Scientist: The target is a copper-binding protein from unclassified Rhodospirillales, possibly just one domain of it.

Target sequence: MAAPSPMSSMGAGHEMRHAGEMQMAHEGHVHAQASGTVNSVDAGAHKVNISHGAIKDLGWPPMTMDFPVAPAVNLKSIKPGSRVNFMLEKGDDGMPVIQSISPTRAGG

Starting nanobody, numbered sequentially along the chain: QVQLQESGGGLVQAGGSLRLSCAASERDLDNYIVGWFRQGPGKEREFAAAIIWSSGITYYADSVKGRFTISRDNDKNTVYLQMNSLKPDDTAVYYCAAALKRLFFKFILGRGVEYWGQGTQVTVSS

Colleague: Every structure and outcome here comes from computational prediction, and none is a laboratory measurement.

Scientist: What does F105M do in the binder's CDR3?

Colleague: Predicted affinity is lower. In the starting design, Phe105 rests against the target's Leu58, Trp60, Leu88, Lys90 and Pro96, and its backbone hydrogen-bonds to Trp60. With methionine, the binder has no reliable placement. Methionine is hydrophobic too, so the result suggests that this patch prefers a broad, rigid ring to a flexible chain. The starting design remains the reference, our best so far.

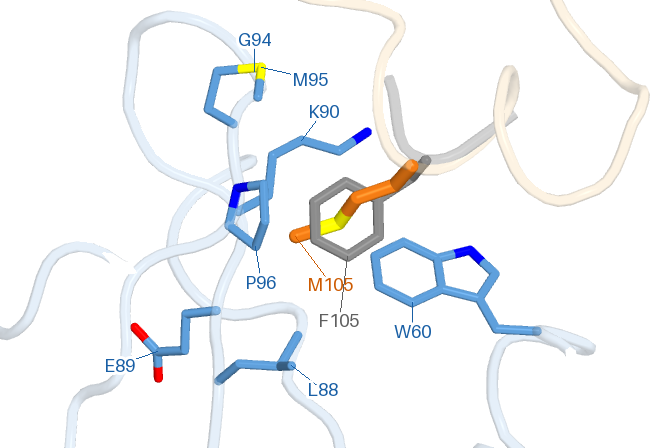
F105M laid onto the earlier pose near target Trp60, Leu88, Lys90 and Pro96, with the old side chain gray, the new one orange and target residues blue. Throughout, dashed lines are the polar contacts of just the one model drawn; the description keeps to bonds found in a majority of the models.

Scientist: How about I52T+L100S+L109F, with one change in CDR2 and two in CDR3?

Colleague: That candidate has lower predicted affinity and is set aside. Thr52 still touches target Met95, Phe109 meets target Gly59 and Trp60 as leucine does, and position 100 has no stable contact either way. Binder Lys101 even gains a contact with target Asp93. Putting polar threonine against a methionine may cost something, but the contacts don't explain the drop or single out a change.

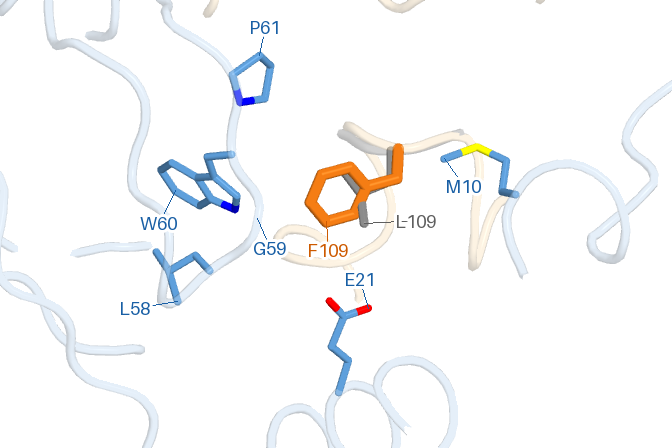
L109F near target Leu58, Gly59, Trp60 and Pro61, with the old binder laid onto the new pose.

Scientist: And F104I, also in CDR3?

Colleague: Predicted affinity is higher, making this the new reference. Phe104 lies against the target's Trp60, Met65, Met95 and Pro96, whereas the smaller isoleucine keeps only Met95. The side chain is still hydrophobic, which suits that neighbor, but the gain has no evident source in the contacts.

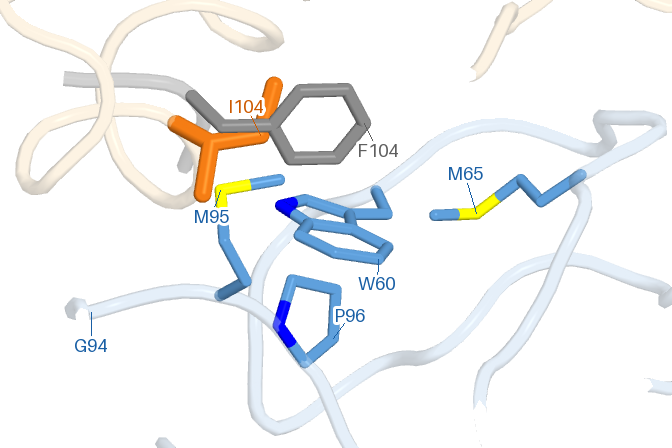
F104I beside target Trp60, Met65, Met95 and Pro96.

Scientist: What happens with I57N in CDR2?

Colleague: It gives much higher predicted affinity. Ile57 sits against target Asp66, a hydrocarbon beside a charged group. Asparagine keeps that contact and adds a hydrogen bond to target Lys47. An amide can both donate and accept hydrogen bonds, so it suits these charged surroundings, and engaging Lys47 plausibly helps. Asn57 joins Ile104 in the reference.

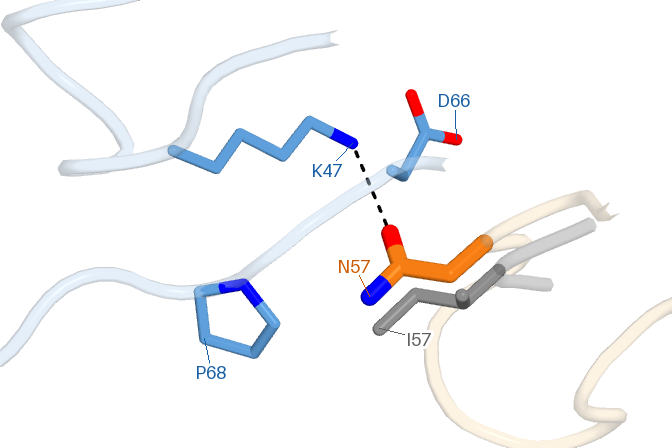
I57N beside target Lys47, Asp66 and Pro68.

Scientist: Suppose we make I52L+I104F+F105Y, which puts phenylalanine back at 104.

Colleague: Predicted affinity rises, and all three changes carry forward. Leu52 touches target Met95 just as isoleucine does, and Phe104 again spans the target's Trp60, Met65, Met95 and Pro96. Tyr105 loses target Leu88 but keeps the ring's contacts with Val30, Leu58, Trp60, Lys90 and Pro96, along with the backbone hydrogen bond to Trp60.

Elsewhere, binder Lys101 forms a salt bridge with target Asp93 and binder Tyr59 picks up Met95, while binder Leu109 loses Gly59. The neighboring rings may cover this largely hydrophobic patch well together, but no single change can take the credit.

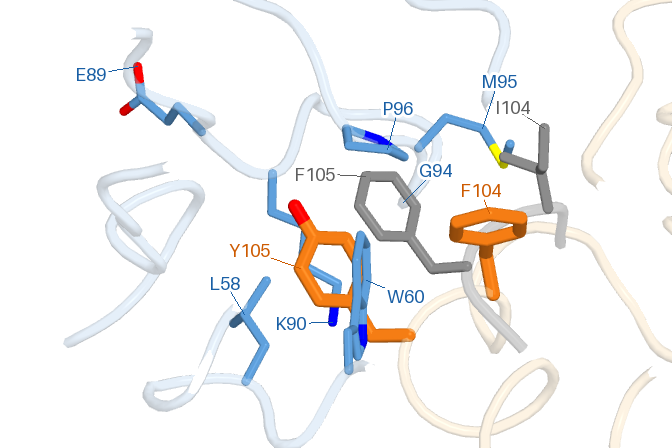
F105Y and I104F near target Leu58, Trp60, Lys90, Met95 and Pro96.

Scientist: What does E114D do in CDR3?

Colleague: Predicted affinity is about the same. Neither glutamate nor aspartate holds a steady contact with the target here. The change shortens the side chain and preserves its negative charge, so the interface presumably has little to notice. The reference keeps Glu114.

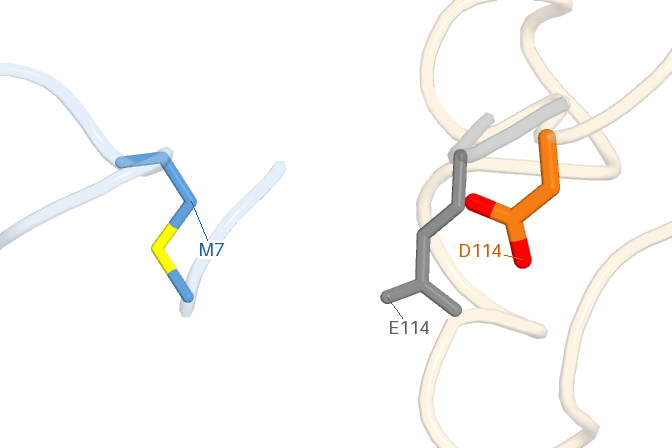
E114D shown with target Met7.

Scientist: How does F104T fare?

Colleague: Predicted affinity falls sharply, so Phe104 stays. Threonine retains target Met95 but gives up Trp60, Met65 and Pro96. The losses spread: binder Lys101 leaves Met95, binder Tyr105 leaves Leu58, and binder Asp62 loses a backbone hydrogen bond to target Pro62.

Isoleucine also touches only Met95, yet it is favored in the earlier background, so reduced coverage is probably not the whole story. Threonine is smaller still and brings a hydroxyl into a nonpolar site.

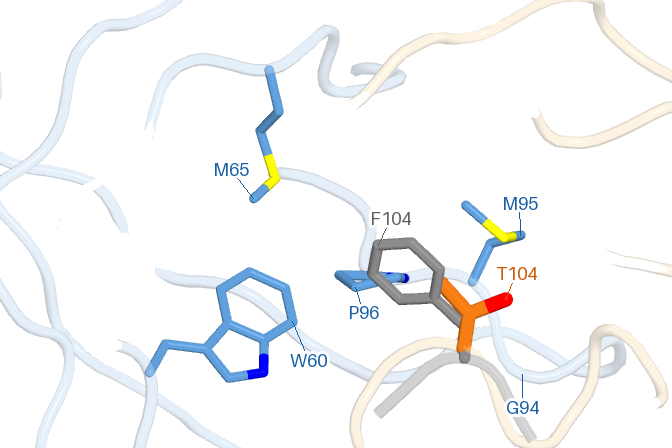
F104T beside target Trp60, Met65, Met95 and Pro96.

Scientist: And F104Y?

Colleague: Here too, predicted affinity is much lower, and the reference is unchanged. Tyrosine touches the same target residues as phenylalanine, namely Trp60, Met65, Met95 and Pro96, so the contacts alone don't account for it. The chemical difference is a hydroxyl, which may crowd the site or be shielded from water without a good hydrogen-bonding partner. Taken with the other variants, this suggests that position 104 needs a purely hydrophobic side chain.

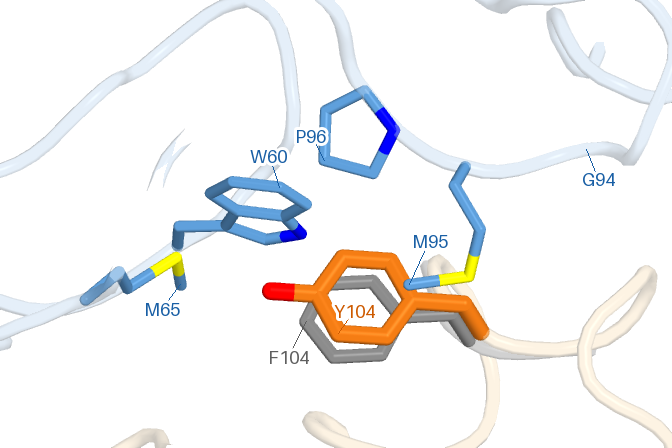
F104Y beside target Trp60, Met65, Met95 and Pro96.

Scientist: What about Y59R in CDR2 with two CDR3 changes, giving Y59R+Y105L+G110T?

Colleague: The combination has much lower predicted affinity and is dropped. In the reference, Tyr59 lies on target Met65 and Met95, Tyr105 covers the patch around target Trp60, and Gly110 has no lasting contact. The candidate finds no dependable pose. It removes both rings, introduces a charge where the methionines lie and replaces a glycine that may let the loop bend. Any of these could contribute.

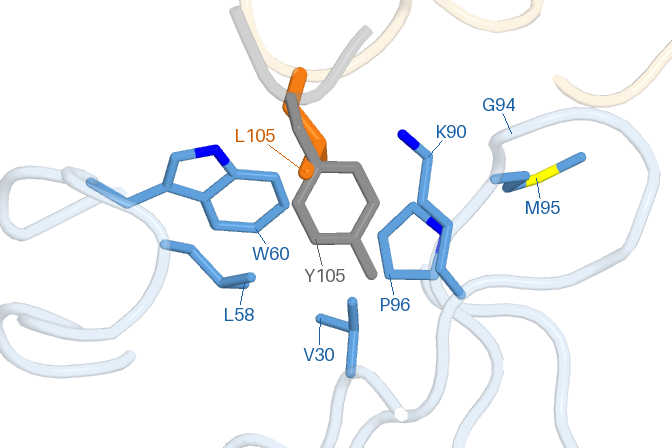
Y105L near target Val30, Leu58, Trp60, Lys90 and Pro96.

Scientist: What comes of R111N in CDR3?

Colleague: Predicted affinity is essentially unchanged. Arg111 doesn't consistently touch the target, and neither does asparagine. The positive charge therefore seems to matter little to this interface, though the reference retains arginine.

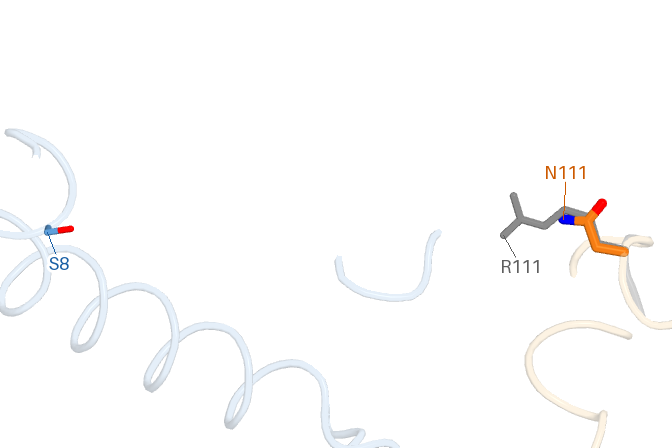
R111N shown with target Ser8.

Scientist: Back in CDR2, how does N57F compare?

Colleague: The two come out about level in predicted affinity. Phenylalanine gives up asparagine's hydrogen bond to target Lys47, but lies against Lys47, Asp66 and Pro68. A ring can pack against proline and the hydrocarbon stretch of lysine, which may offset the loss. So the hydrogen bond isn't essential: what both residues share, and isoleucine lacks, is contact with Lys47. Asn57 stays.

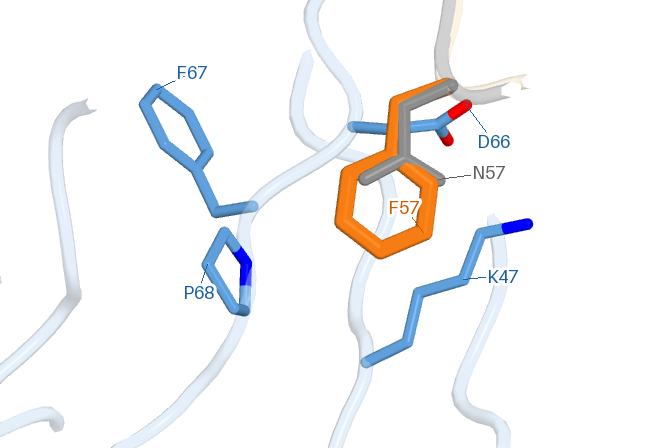
N57F beside target Lys47, Asp66, Phe67 and Pro68.

Scientist: And N57R+Y105A+V113H?

Colleague: Predicted affinity is much lower, so none of these is kept. Arg57 touches target Pro68 but loses Lys47 and Asp66, perhaps because arginine and lysine repel. Ala105 keeps its contact and backbone hydrogen bond with target Trp60 but no longer reaches Val30, Leu58, Lys90 or Pro96. Position 113 in CDR3 has no steady contact before or after.

The binder also shifts, breaking its hydrogen bonds from Asp62 to target Pro62 and from Lys65 to target Ser51, as well as the salt bridge from Lys101 to target Asp93. Losing the ring at 105 is a plausible cause, though it isn't isolated here.

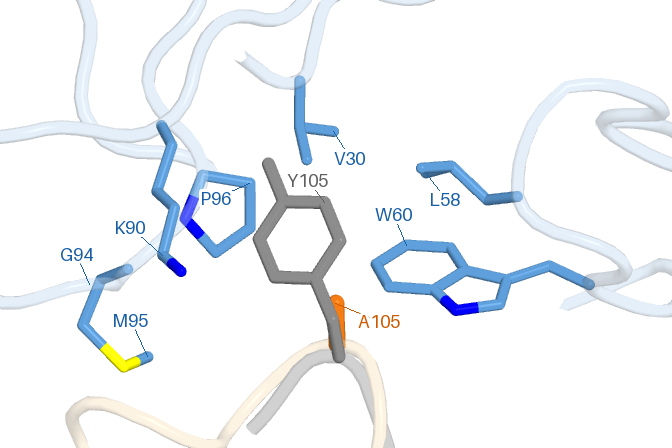
Y105A near target Val30, Leu58, Trp60, Lys90 and Pro96.

Scientist: What does Y59N do by itself?

Colleague: It brings a large drop in predicted affinity. Tyr59 spans the target's Met65 and Met95, while asparagine reaches only Met65. Methionine packs well against aromatic rings, and a short polar amide is probably a poor substitute in both reach and chemistry. The reference keeps tyrosine.

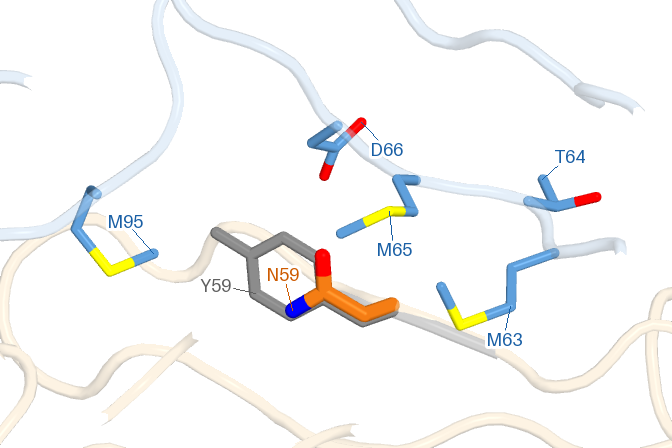
Y59N near target Met63, Met65, Asp66 and Met95.

Scientist: And L109F alone?

Colleague: Predicted affinity hardly moves, so Leu109 remains. Leucine touches target Trp60, and phenylalanine adds Gly59, but binder Lys101 loses its salt bridge to target Asp93. These effects may cancel, or both may be minor. This also hints that the drop with I52T+L100S+L109F comes from the other changes, although the background differs.

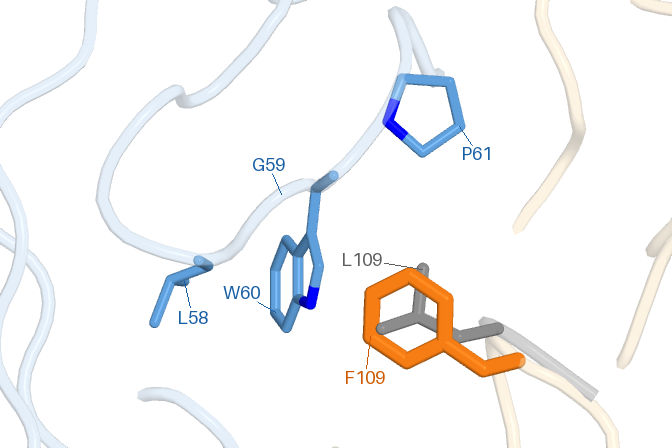
L109F near target Leu58, Gly59, Trp60 and Pro61.

Scientist: How about Y59L?

Colleague: Predicted affinity is lower, and Tyr59 stays. Like asparagine, leucine holds target Met65 and loses Met95, but the penalty is smaller. I infer that hydrophobic character helps here, and that tyrosine's longer, flat side chain does better by reaching both methionines.

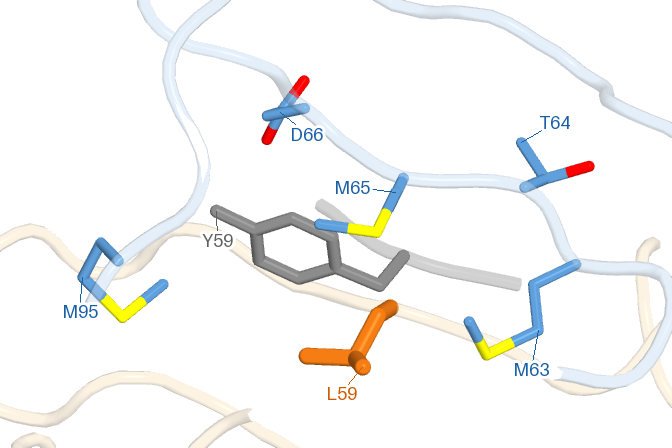
Y59L near target Met63, Met65, Asp66 and Met95.

Scientist: What about K106R in CDR3?

Colleague: There is no appreciable difference in predicted affinity. Although it follows Phe104 and Tyr105 in the chain, position 106 makes no persistent target contact with either side chain. The change also preserves the positive charge, so a neutral result makes sense. The reference keeps lysine.

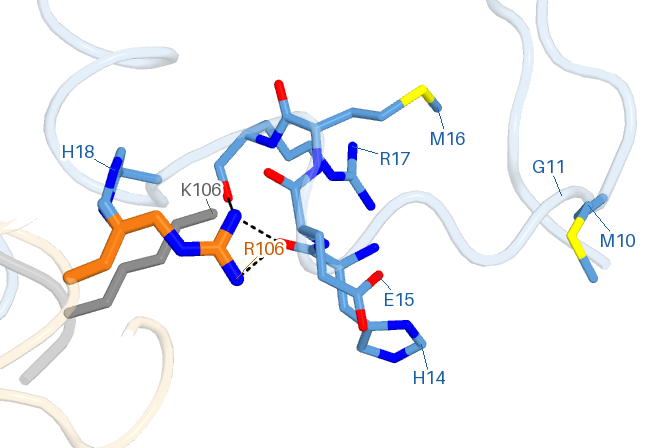
K106R shown with target Met10, His14, Glu15, Met16 and Arg17.

Scientist: And Y59D+L109F+R111Y?

Colleague: Predicted affinity is much lower, and the candidate is not adopted. No trustworthy pose emerges, so we can't say what replaces the contacts of Tyr59 with target Met65 and Met95, or of Leu109 with target Trp60. Arg111 has no steady contact to lose. Since L109F alone is neutral and smaller residues at 59 fare poorly, a short, charged aspartate beside the methionines is the likeliest cause. An effect of R111Y can't be excluded.

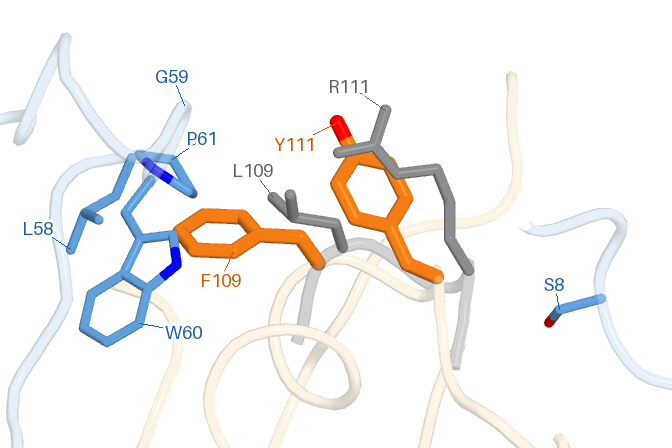
L109F and R111Y laid onto the earlier pose, with target Ser8, Leu58, Gly59, Trp60 and Pro61.

Scientist: Which design is best overall?

Colleague: The reference carrying I52L+I57N+F105Y, with the original Phe104 restored. Its predicted affinity is much higher than the starting design's, and its interface is modelled with confidence.

Final sequence: QVQLQESGGGLVQAGGSLRLSCAASERDLDNYIVGWFRQGPGKEREFAAAILWSSGNTYYADSVKGRFTISRDNDKNTVYLQMNSLKPDDTAVYYCAAALKRLFYKFILGRGVEYWGQGTQVTVSS

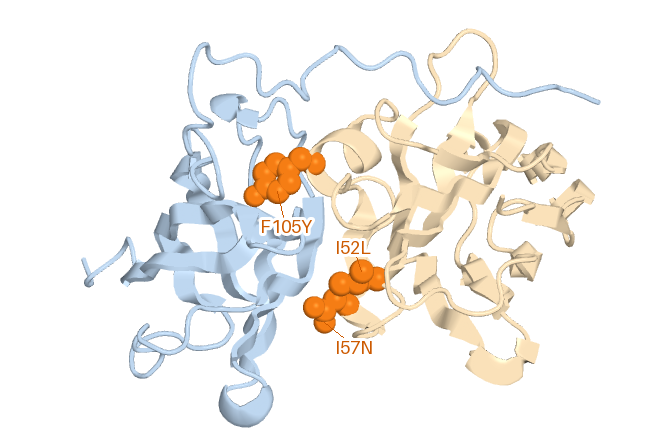
The whole final complex, with the target pale blue, the binder pale orange and the side chains changed by I52L+I57N+F105Y as orange spheres.

Scientist: So what does this target want from a binder?

Colleague: The predictions favor hydrophobic coverage of the target's Trp60, Met65, Met95 and Pro96. On the binder, that means tyrosine at 59 to span the methionines, a nonpolar residue at 104 and an aromatic ring at 105, with Phe104 and Tyr105 in the best design. Position 57 does well with asparagine or phenylalanine reaching target Lys47, and 109 accepts leucine or phenylalanine. Binder Leu52 adds packing on Met95, while Phe47 and Ile108 meet target Met63.

Polar contacts accompany this core. Binder Thr58, Tyr60 and Asp62 form backbone hydrogen bonds with target Asp66, Thr64 and Pro62, respectively. Binder Lys65 bonds to target Ser51, and binder Lys101 pairs with target Asp93.

The predictions argue against a hydroxyl at 104, a smaller or polar replacement for Tyr59, and loss of the ring at 105. Charged residues at 59 also look unpromising, though they appear only in combinations. The single changes at 106, 111 and 114, which lack steady target contacts, offer no predicted gain.